The target was the Holliday junction resolvase RusA, a prophage-encoded endonuclease from Veillonellaceae: MNQPYTFTITGRPITKKNSMRRTKNSLMQSKQYAAYEESALWQLKVRHKENTIDCPVIMTALYYMPNRKSWPDLIGLLQATCDILEKAAILANDRLVVGFGDSRIAGIDKQNPHVDIGIEIVPTDGIAYTLDPYVLKNMRRA

The starting design was a 66-residue minibinder: QPETPEVRIFREELGVEADDDGNYHFTKKHLKKLEKEVAKKDGPNYEDYLVALAIAKASMAAQAAQ

A model of the two together, with the target as the first chain:
């Protein structure tokens, strides 16, 4: 296999979602997320040398938290990861993510909080998934 | 769980581990050490030092914003 479709982003996984909470904590989360995102984009920029993926994918993300405190919303984590992959030009558009596979908050790793990301191209023939062919066809940019 | 190269660099070369909240904290001295390694540009671990430096800079920027 000539192109790895796996990535690790080091750092405590953090969500973007605090727009419904207008408190000091929501402002602090916003700044913390901005720092996390900047770090993630640089990590990916250094290590990702492949062309942008412009076809439908299944993105599996396994999140490792530092502890059980302030347990994040998995949907928020997935949204952040999709946005980051788009901003890093790994995906042409986050709409290309048509499934999340076995994505989960997978464990605790105090010494190395991180996320492991796997991207699987959705095959158009011999598919194990029952995706609508019209949806697949219309999700590609070019 | 396998340890990433940048986390190994933090622990073994800088003596930095994540705090109880999973956050790393770096000093300007730590950044200077990472910048020195990045400046070599030809080591087998060059990309690992680039990632480590990027994480350290982002961590220090997040601290300054508090």
């Amino acid at each position: 296999m000539n192109q790895p479709y796996t990535f690790t982003i080091t750092g405590r996984p953090i969500t973007k979602k605090n727009s419904m909470r207008r408190t000091k904590n929501s402002l602090m989360q916003s700044k913390q997320y901005a720092a996390y995102e900047e770090s993630a984009l640089w990590q990916l920029k250094v290590r990702h040398k492949e062309n942008t993926i412009d076809c439908p994918v299944i993105m599996t993300a396994l999140y490792y938290m530092p502890n059980r405190k302030s347990w994040p919303d998995l949907i928020g984590l997935l949204q952040a990861t999709c946005d980051i992959l788009e901003k890093a030009a790994i995906l042409a558009n986050d709409r290309l993510v048509v499934g999340f596979g076995d994505s989960r908050i997978a464990g605790i790793d105090k010494q190395n909080p991180h996320v492991d990301i796997g991207i699987e191209i959705v095959p158009t023939d011999g598919i194990a998934y029952t995706l609508d062919p019209y949806v697949l066809k219309n999700m590609r940019r070019a | 769980q396998p340890e990433t190269p940048e986390v190994r660099i933090f622990r073994e070369e800088l003596g930095v581990e994540a705090d109880d909240d999973g956050n790393y904290h770096f000093t300007k001295k730590h950044l200077k050490k990472l910048e020195k390694e990045v400046a070599k540009k030809d080591g087998p671990n060059y990309e690992d030092y680039l990632v480590a430096l990027a994480i350290a800079k982002a961590s220090m920027a997040a601290q300054a914003a508090q």

The site had two parts. A helical face of the target, running from M28 to R47, lay against the binder's third helix. Beside it, target strands and loops carrying T10, R12, N67 and K110 to N112 met the binder's first helix and the loop that followed.

All structures and outcomes here were computed, with predicted interfaces standing in for assays. Each variant was made from, and compared with, the incumbent, meaning the best design so far. Edits always refer to binder residues.

## Variant 1: D20A + D48P

Loop residue D20 had a backbone hydrogen bond to target N67 and a salt bridge to target K110, while D48, in helix 3, paired with target R47. When D20A + D48P was applied, predicted binding fell sharply. The variant could not be placed reliably on the target and was dropped. Lost charge pairs or a helix strained by proline could have been responsible.

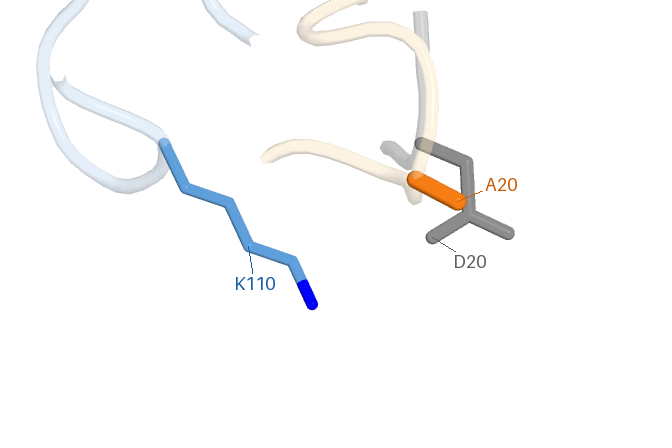
D20A beside target K110, with the old side chain in gray, the new one in orange and target residues in blue. Each close-up shows one of several predicted models, with close polar atoms joined by dashes; some don't hold up in repeat predictions, and the text doesn't count them.

## Variant 2: A58P

A58, in helix 3, rested against target S39. The A58P change seemed to help predicted binding, and it became the incumbent. Proline reached target A35 and E38 as well as S39, and binder A54 gained a backbone hydrogen bond to S39. Proline often disrupts helices, but here its compact ring probably improved the fit against the target's helix.

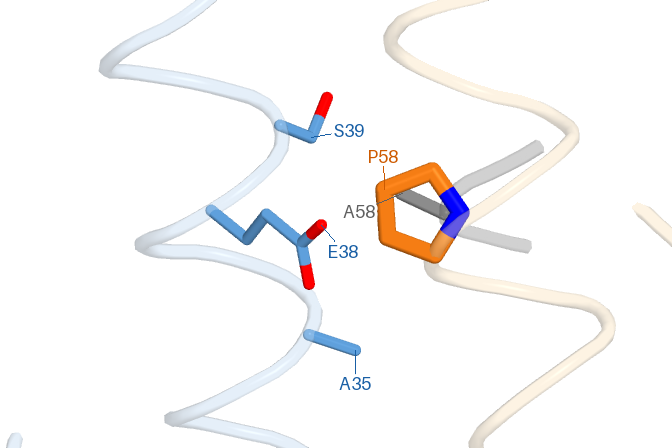
A58P with target A35, E38 and S39.

## Variant 3: E6D + D20N + E47Q + L50I

E6, in helix 1, hydrogen-bonded to and lay against target T10, and formed a salt bridge with target R47. D20 held target N67 and K110, while E47 and L50, in helix 3, leaned on target V46. The combination was strongly unfavorable for predicted binding and was discarded. No dependable pose emerged. Each edit looked conservative, but together they shortened one acid, neutralized others and altered hydrophobic branching, so no single cause stood out.

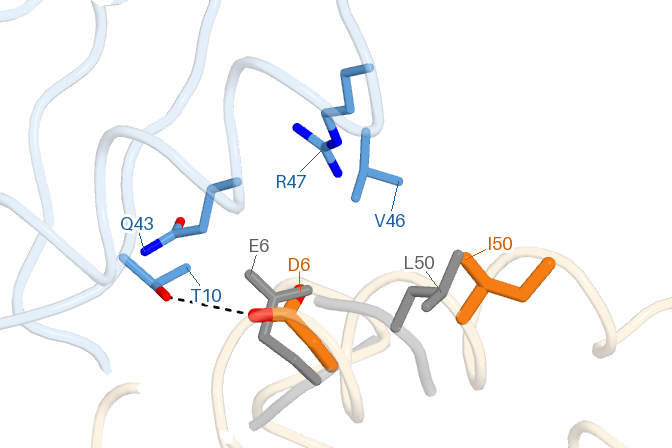
E6D and L50I with target T10, Q43, V46 and R47.

## Variant 4: E47Q

This variant changed only E47, which lay against target V46. With E47Q applied, predicted binding went down, and the incumbent stayed. Glutamine hydrogen-bonded to the backbone of V46, but binder D48 lost its salt bridge to target R47. Near the target's positive R47 and K49, negative charge was probably worth more than the new bond.

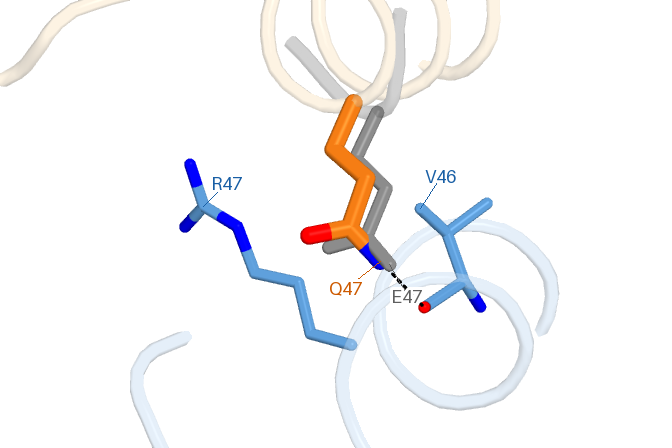
E47Q with target V46 and R47.

## Variant 5: P2L

P2, in the binder's N-terminal loop, only grazed target N112. The P2L change seemed to do nothing for predicted binding and was not kept. Leucine was just as loosely engaged, and binder Q1 slipped off target Y64, suggesting that this end contributed little packing.

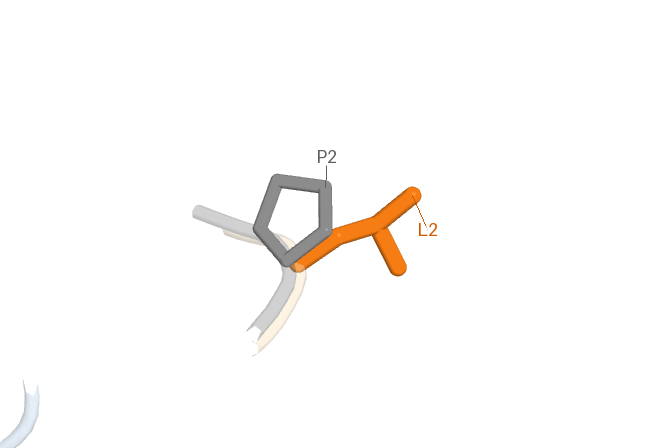
P2L, with no target residue near enough to draw.

## Variant 6: E47A

Here E47, resting on target V46, was cut back to alanine. E47A was unfavorable for predicted binding and was set aside. Alanine hardly reached V46. Lost packing may have mattered, but the similarly sized glutamine had also fallen short, so the missing charge was the likelier shared explanation.

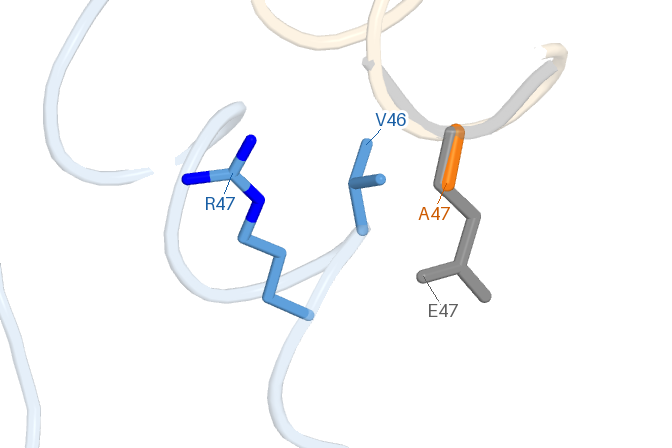
E47A with target V46 and R47.

## Variant 7: V7H + D21A

V7, in helix 1, sat against target N112, and loop residue D21 made a backbone hydrogen bond to target R12. With V7H + D21A, predicted binding declined, so neither edit was kept. Histidine touched target T10 and N112 and hydrogen-bonded to N112 and the Q111 backbone. A21 bonded through its backbone to target N67 instead of R12, and binder Q1 left target Y64. A shifted loop or the lost acid may have outweighed histidine's new contacts.

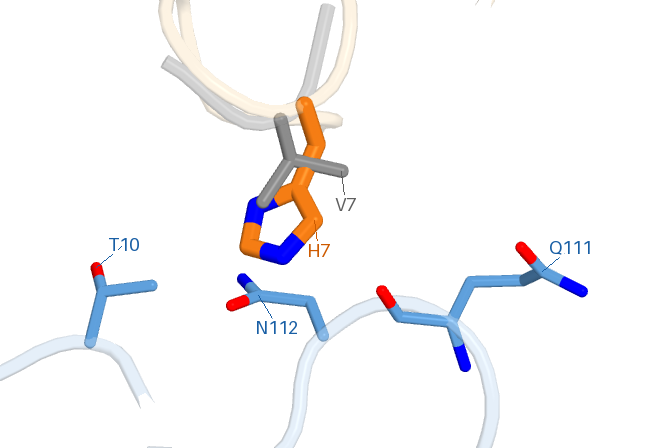
V7H with target T10, Q111 and N112.

## Variant 8: D20S + D48Y

D20 and D48 formed salt bridges with target K110 and R47, respectively. The D20S + D48Y change seemed to hurt predicted binding badly and was rejected. The model found no convincing pose. Since this happened without a proline, removal of the two acids became the simpler explanation for variant 1 as well, though their roles remained unseparated.

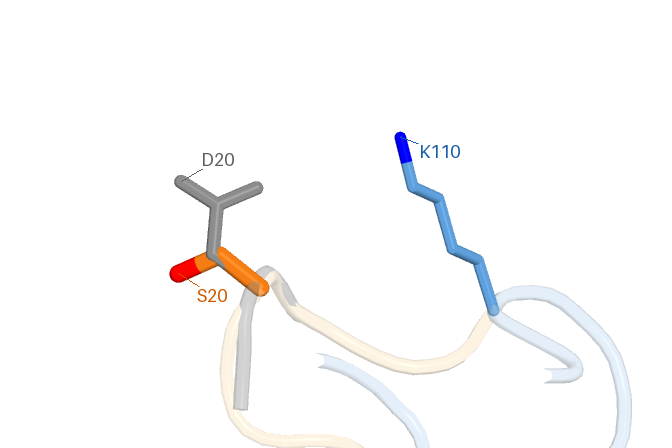
D20S with target K110.

## Variant 9: Y24R

Loop residue Y24 hydrogen-bonded to the backbone of target Q111. Y24R was favorable for predicted binding and became the incumbent. Arginine kept that bond, and binder A18 settled against Q111. A flexible hydrogen-bond donor may have let the loop sit closer than the rigid aromatic ring had allowed.

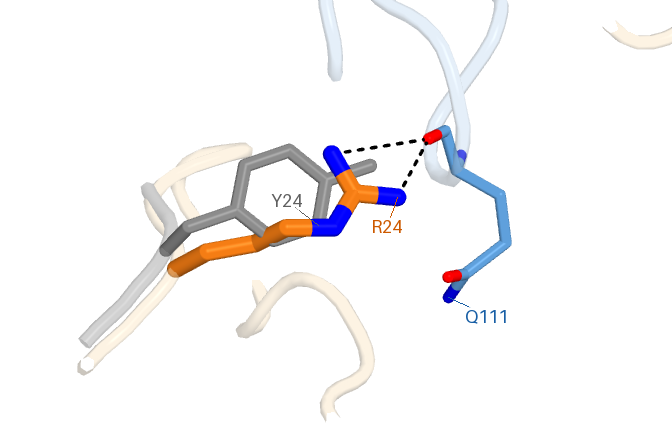
Y24R with target Q111.

## Variant 10: D19A + V51G + L53F + A65L

V51, in helix 3, nestled among target Q43, V46 and R47. Loop residue D19 and helix residues L53 and A65 only brushed target K110, W42 and K31, respectively. Once these edits were applied, predicted binding dropped steeply, and the incumbent stood.

F53 and L65 made firmer contact with W42 and K31, and A19 stayed marginal. G51, however, kept only a faint touch on V46, and binder E6 lost its hold on target T10. Glycine was the leading suspect, since it removes packing and tends to loosen helices, but it was not tested alone.

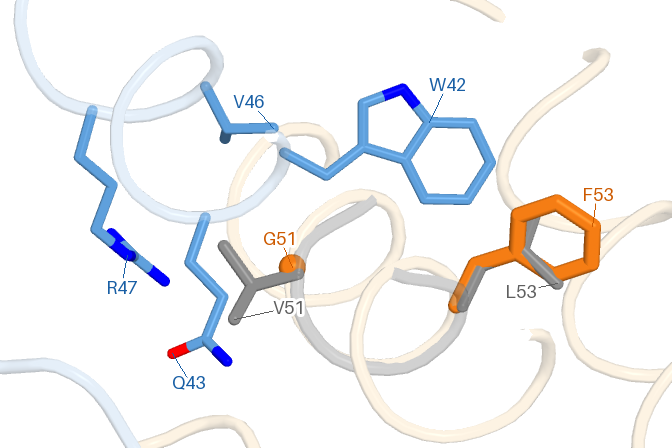
V51G and L53F with target W42, Q43, V46 and R47.

## Variant 11: S59A

S59, in helix 3, had no lasting contact with the target. The S59A change seemed to leave predicted binding flat and was not adopted. Alanine also stayed out of the interface, so any benefit to the helix apparently went unfelt there.

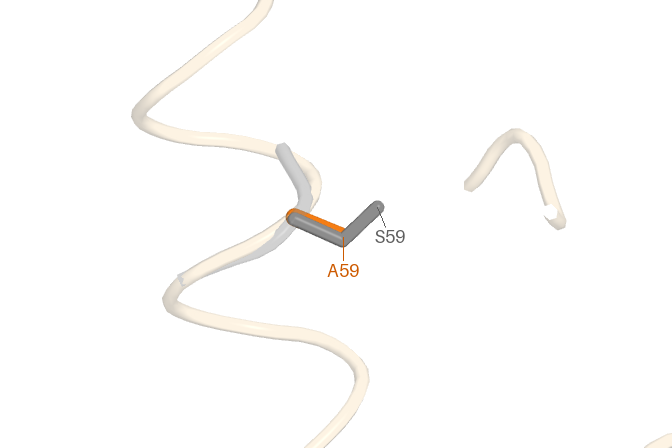
S59A, with no target residue close enough to show.

## Variant 12: Q1G + F10M + D20E + A62L

Terminal Q1 lay on target Y64, and F10, in helix 1, made no steady target contact. D20 held target N67 and K110, and A62, in helix 3, skimmed target K31 and A35. The set was favorable for predicted binding, and all four edits entered the incumbent.

L62 packed against target K31, Q32 and A35. E20 kept the N67 backbone bond without the K110 salt bridge, G1 grazed target D109 and H114, and M10 stayed clear. Binder N23 gained a hydrogen bond to target R12 and A54 met target Q43, while A18 left target Q111 and E6 stopped packing on target T10. Leucine's broader hydrophobic contact was a plausible contributor, but no edit was isolated.

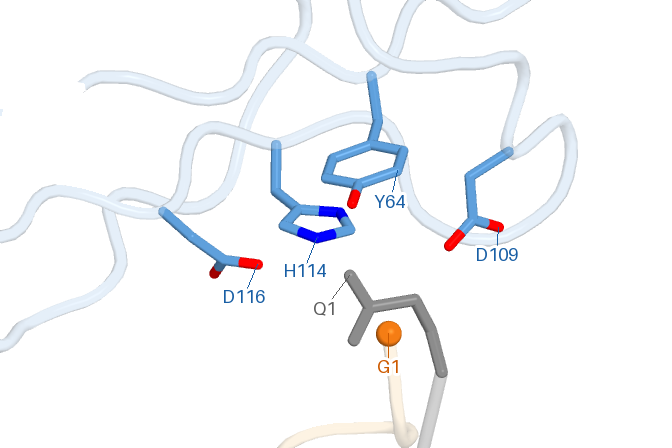
Q1G with target Y64, D109, H114 and D116.

## Variant 13: D21W + P58E + A65V + Q66F

D21 bonded through its backbone to target R12, and P58 fitted against target A35, E38 and S39. Near the C-terminus, A65 brushed target K31 and Q66 lay on target M28. With these edits, predicted binding went far down, and none was retained.

W21 kept its bond and reached target K69, V65 packed on K31, and F66 stayed on M28. But E58 lost A35 and put negative charge beside target E38. Binder A54 lost target S39 and Q43, and N23 lost its bond to R12. Charge repulsion may have unseated helix 3, although the other edits could have contributed.

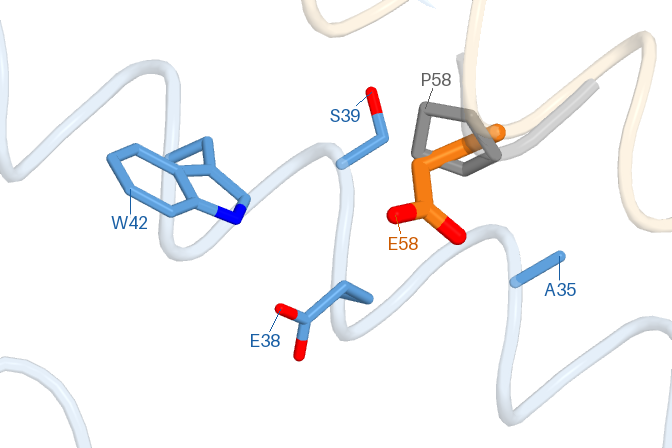
P58E with target A35, E38, S39 and W42.

## Variant 14: N23Y

Loop residue N23 hydrogen-bonded to target R12. The N23Y change seemed to make little difference to predicted binding, so asparagine stayed. Tyrosine lay against R12 instead, and binder A18 regained its packing and backbone bond with target Q111. Meanwhile, binder A54 and K57 left target Q43 and W42, so gains and losses may have canceled.

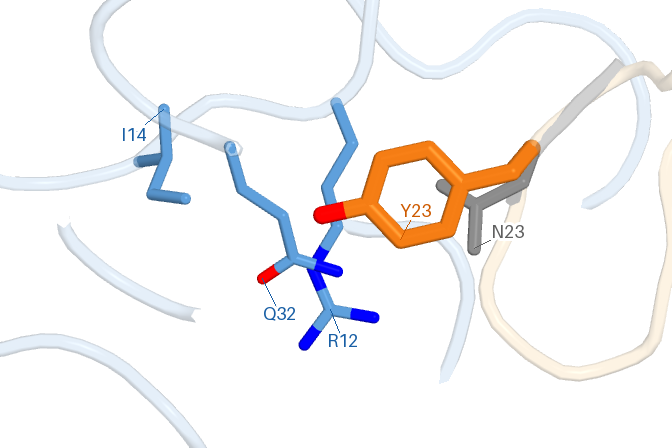
N23Y with target R12, I14 and Q32.

## Variant 15: E20L + A54P

E20 made a backbone hydrogen bond to target N67. A54, in helix 3, made one to target S39 and sat against target W42 and Q43. E20L + A54P was highly unfavorable for predicted binding and was dropped. No trustworthy pose remained. Proline may have distorted a closely fitted helical turn, or the loop may have needed its acid.

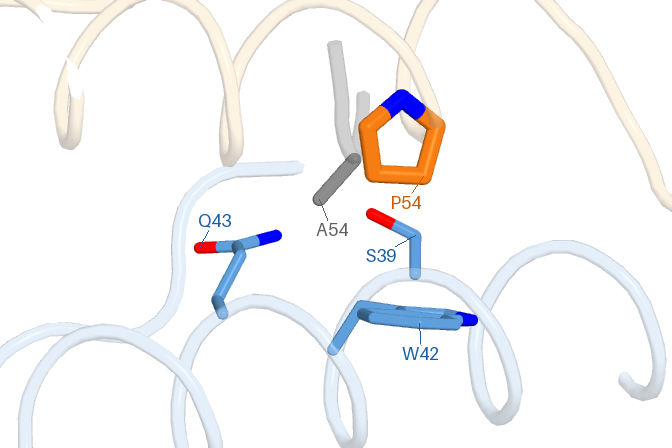
A54P with target S39, W42 and Q43.

## Variant 16: G1T + A18S + D19W + E47L

G1 lightly touched target D109 and H114. In the loop, A18 skimmed target K110, Q111 and P113, and D19 skimmed K110. E47 lay on target V46 and formed a salt bridge with target K49. When the edits were applied, predicted binding fell heavily, and the incumbent held. The pose was too uncertain to read. Losing the charge at 47 fitted the earlier results, though a bulky tryptophan in the loop might also have interfered.

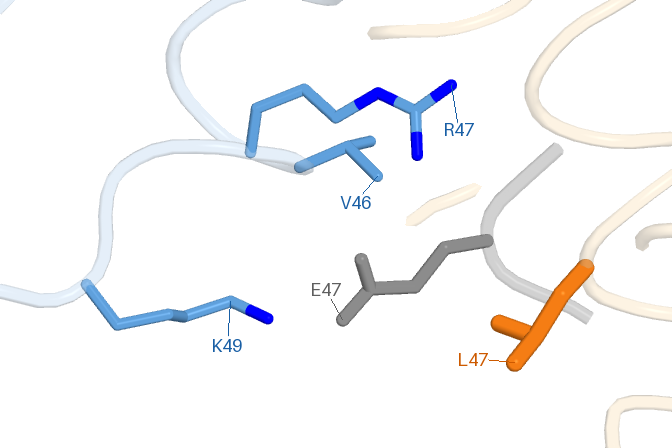
E47L, laid onto the earlier design's pose, with target V46, R47 and K49.

## Variant 17: E17V + S59A

Neither loop residue E17 nor helix residue S59 had a steady target contact. The E17V + S59A change seemed to help predicted binding, and both edits were kept. The new side chains also stayed off the target, although binder A18 packed on target Q111 again. S59A had been neutral in an earlier incumbent, which hinted that valine acted by shaping the loop, but direct contacts did not explain the gain.

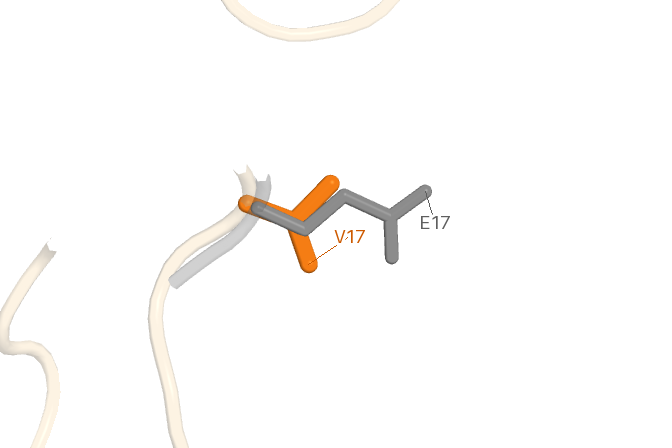
E17V, with no target residue within drawing range.

## The final design

Variant 17 was the best overall: GPETPEVRIMREELGVVADEDGNRHFTKKHLKKLEKEVAKKDGPNYEDYLVALAIAKPAMALQAAQ

It carried Q1G + F10M + E17V + D20E + Y24R + A58P + S59A + A62L. Its predicted binding was far better than the starting design's, and its interface was modelled with confidence.

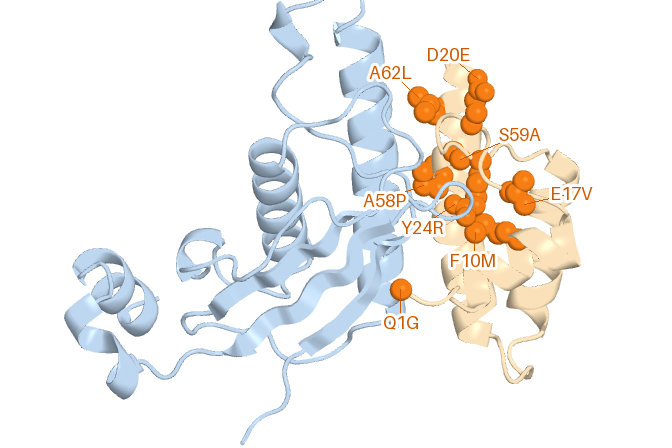
The final complex, with the target in pale blue, the binder in pale orange and side chains that differ from the start as orange spheres.

## What this target wants from a binder

The predictions favored a third helix with closely fitting nonpolar side chains. Binder L50 and V51 covered the area around target V46, A54 and I55 met target Q43, P58 fitted against target A35, E38 and S39, and L62 extended the contact to target K31 and Q32. Of these, only proline at 58 was shown to help on its own.

They also favored acids near target R47 and K49, supplied by binder E6, E47 and D48, with the clearest evidence for E47. In the loop, they favored arginine at 24 for the target's Q111 backbone. Binder positions 20 and 21 made backbone bonds to target N67 and R12. Either acid served at 20, and the salt bridge to target K110 appeared dispensable.

The predictions argued against neutralizing binder position 47. More tentatively, because these edits came in groups, they argued against removing the acids at 20, 21 or 48, and against glycine at 51, proline at 54 or an acid at 58 facing target E38. Extra contacts at the edges did not make up for disturbing these positions.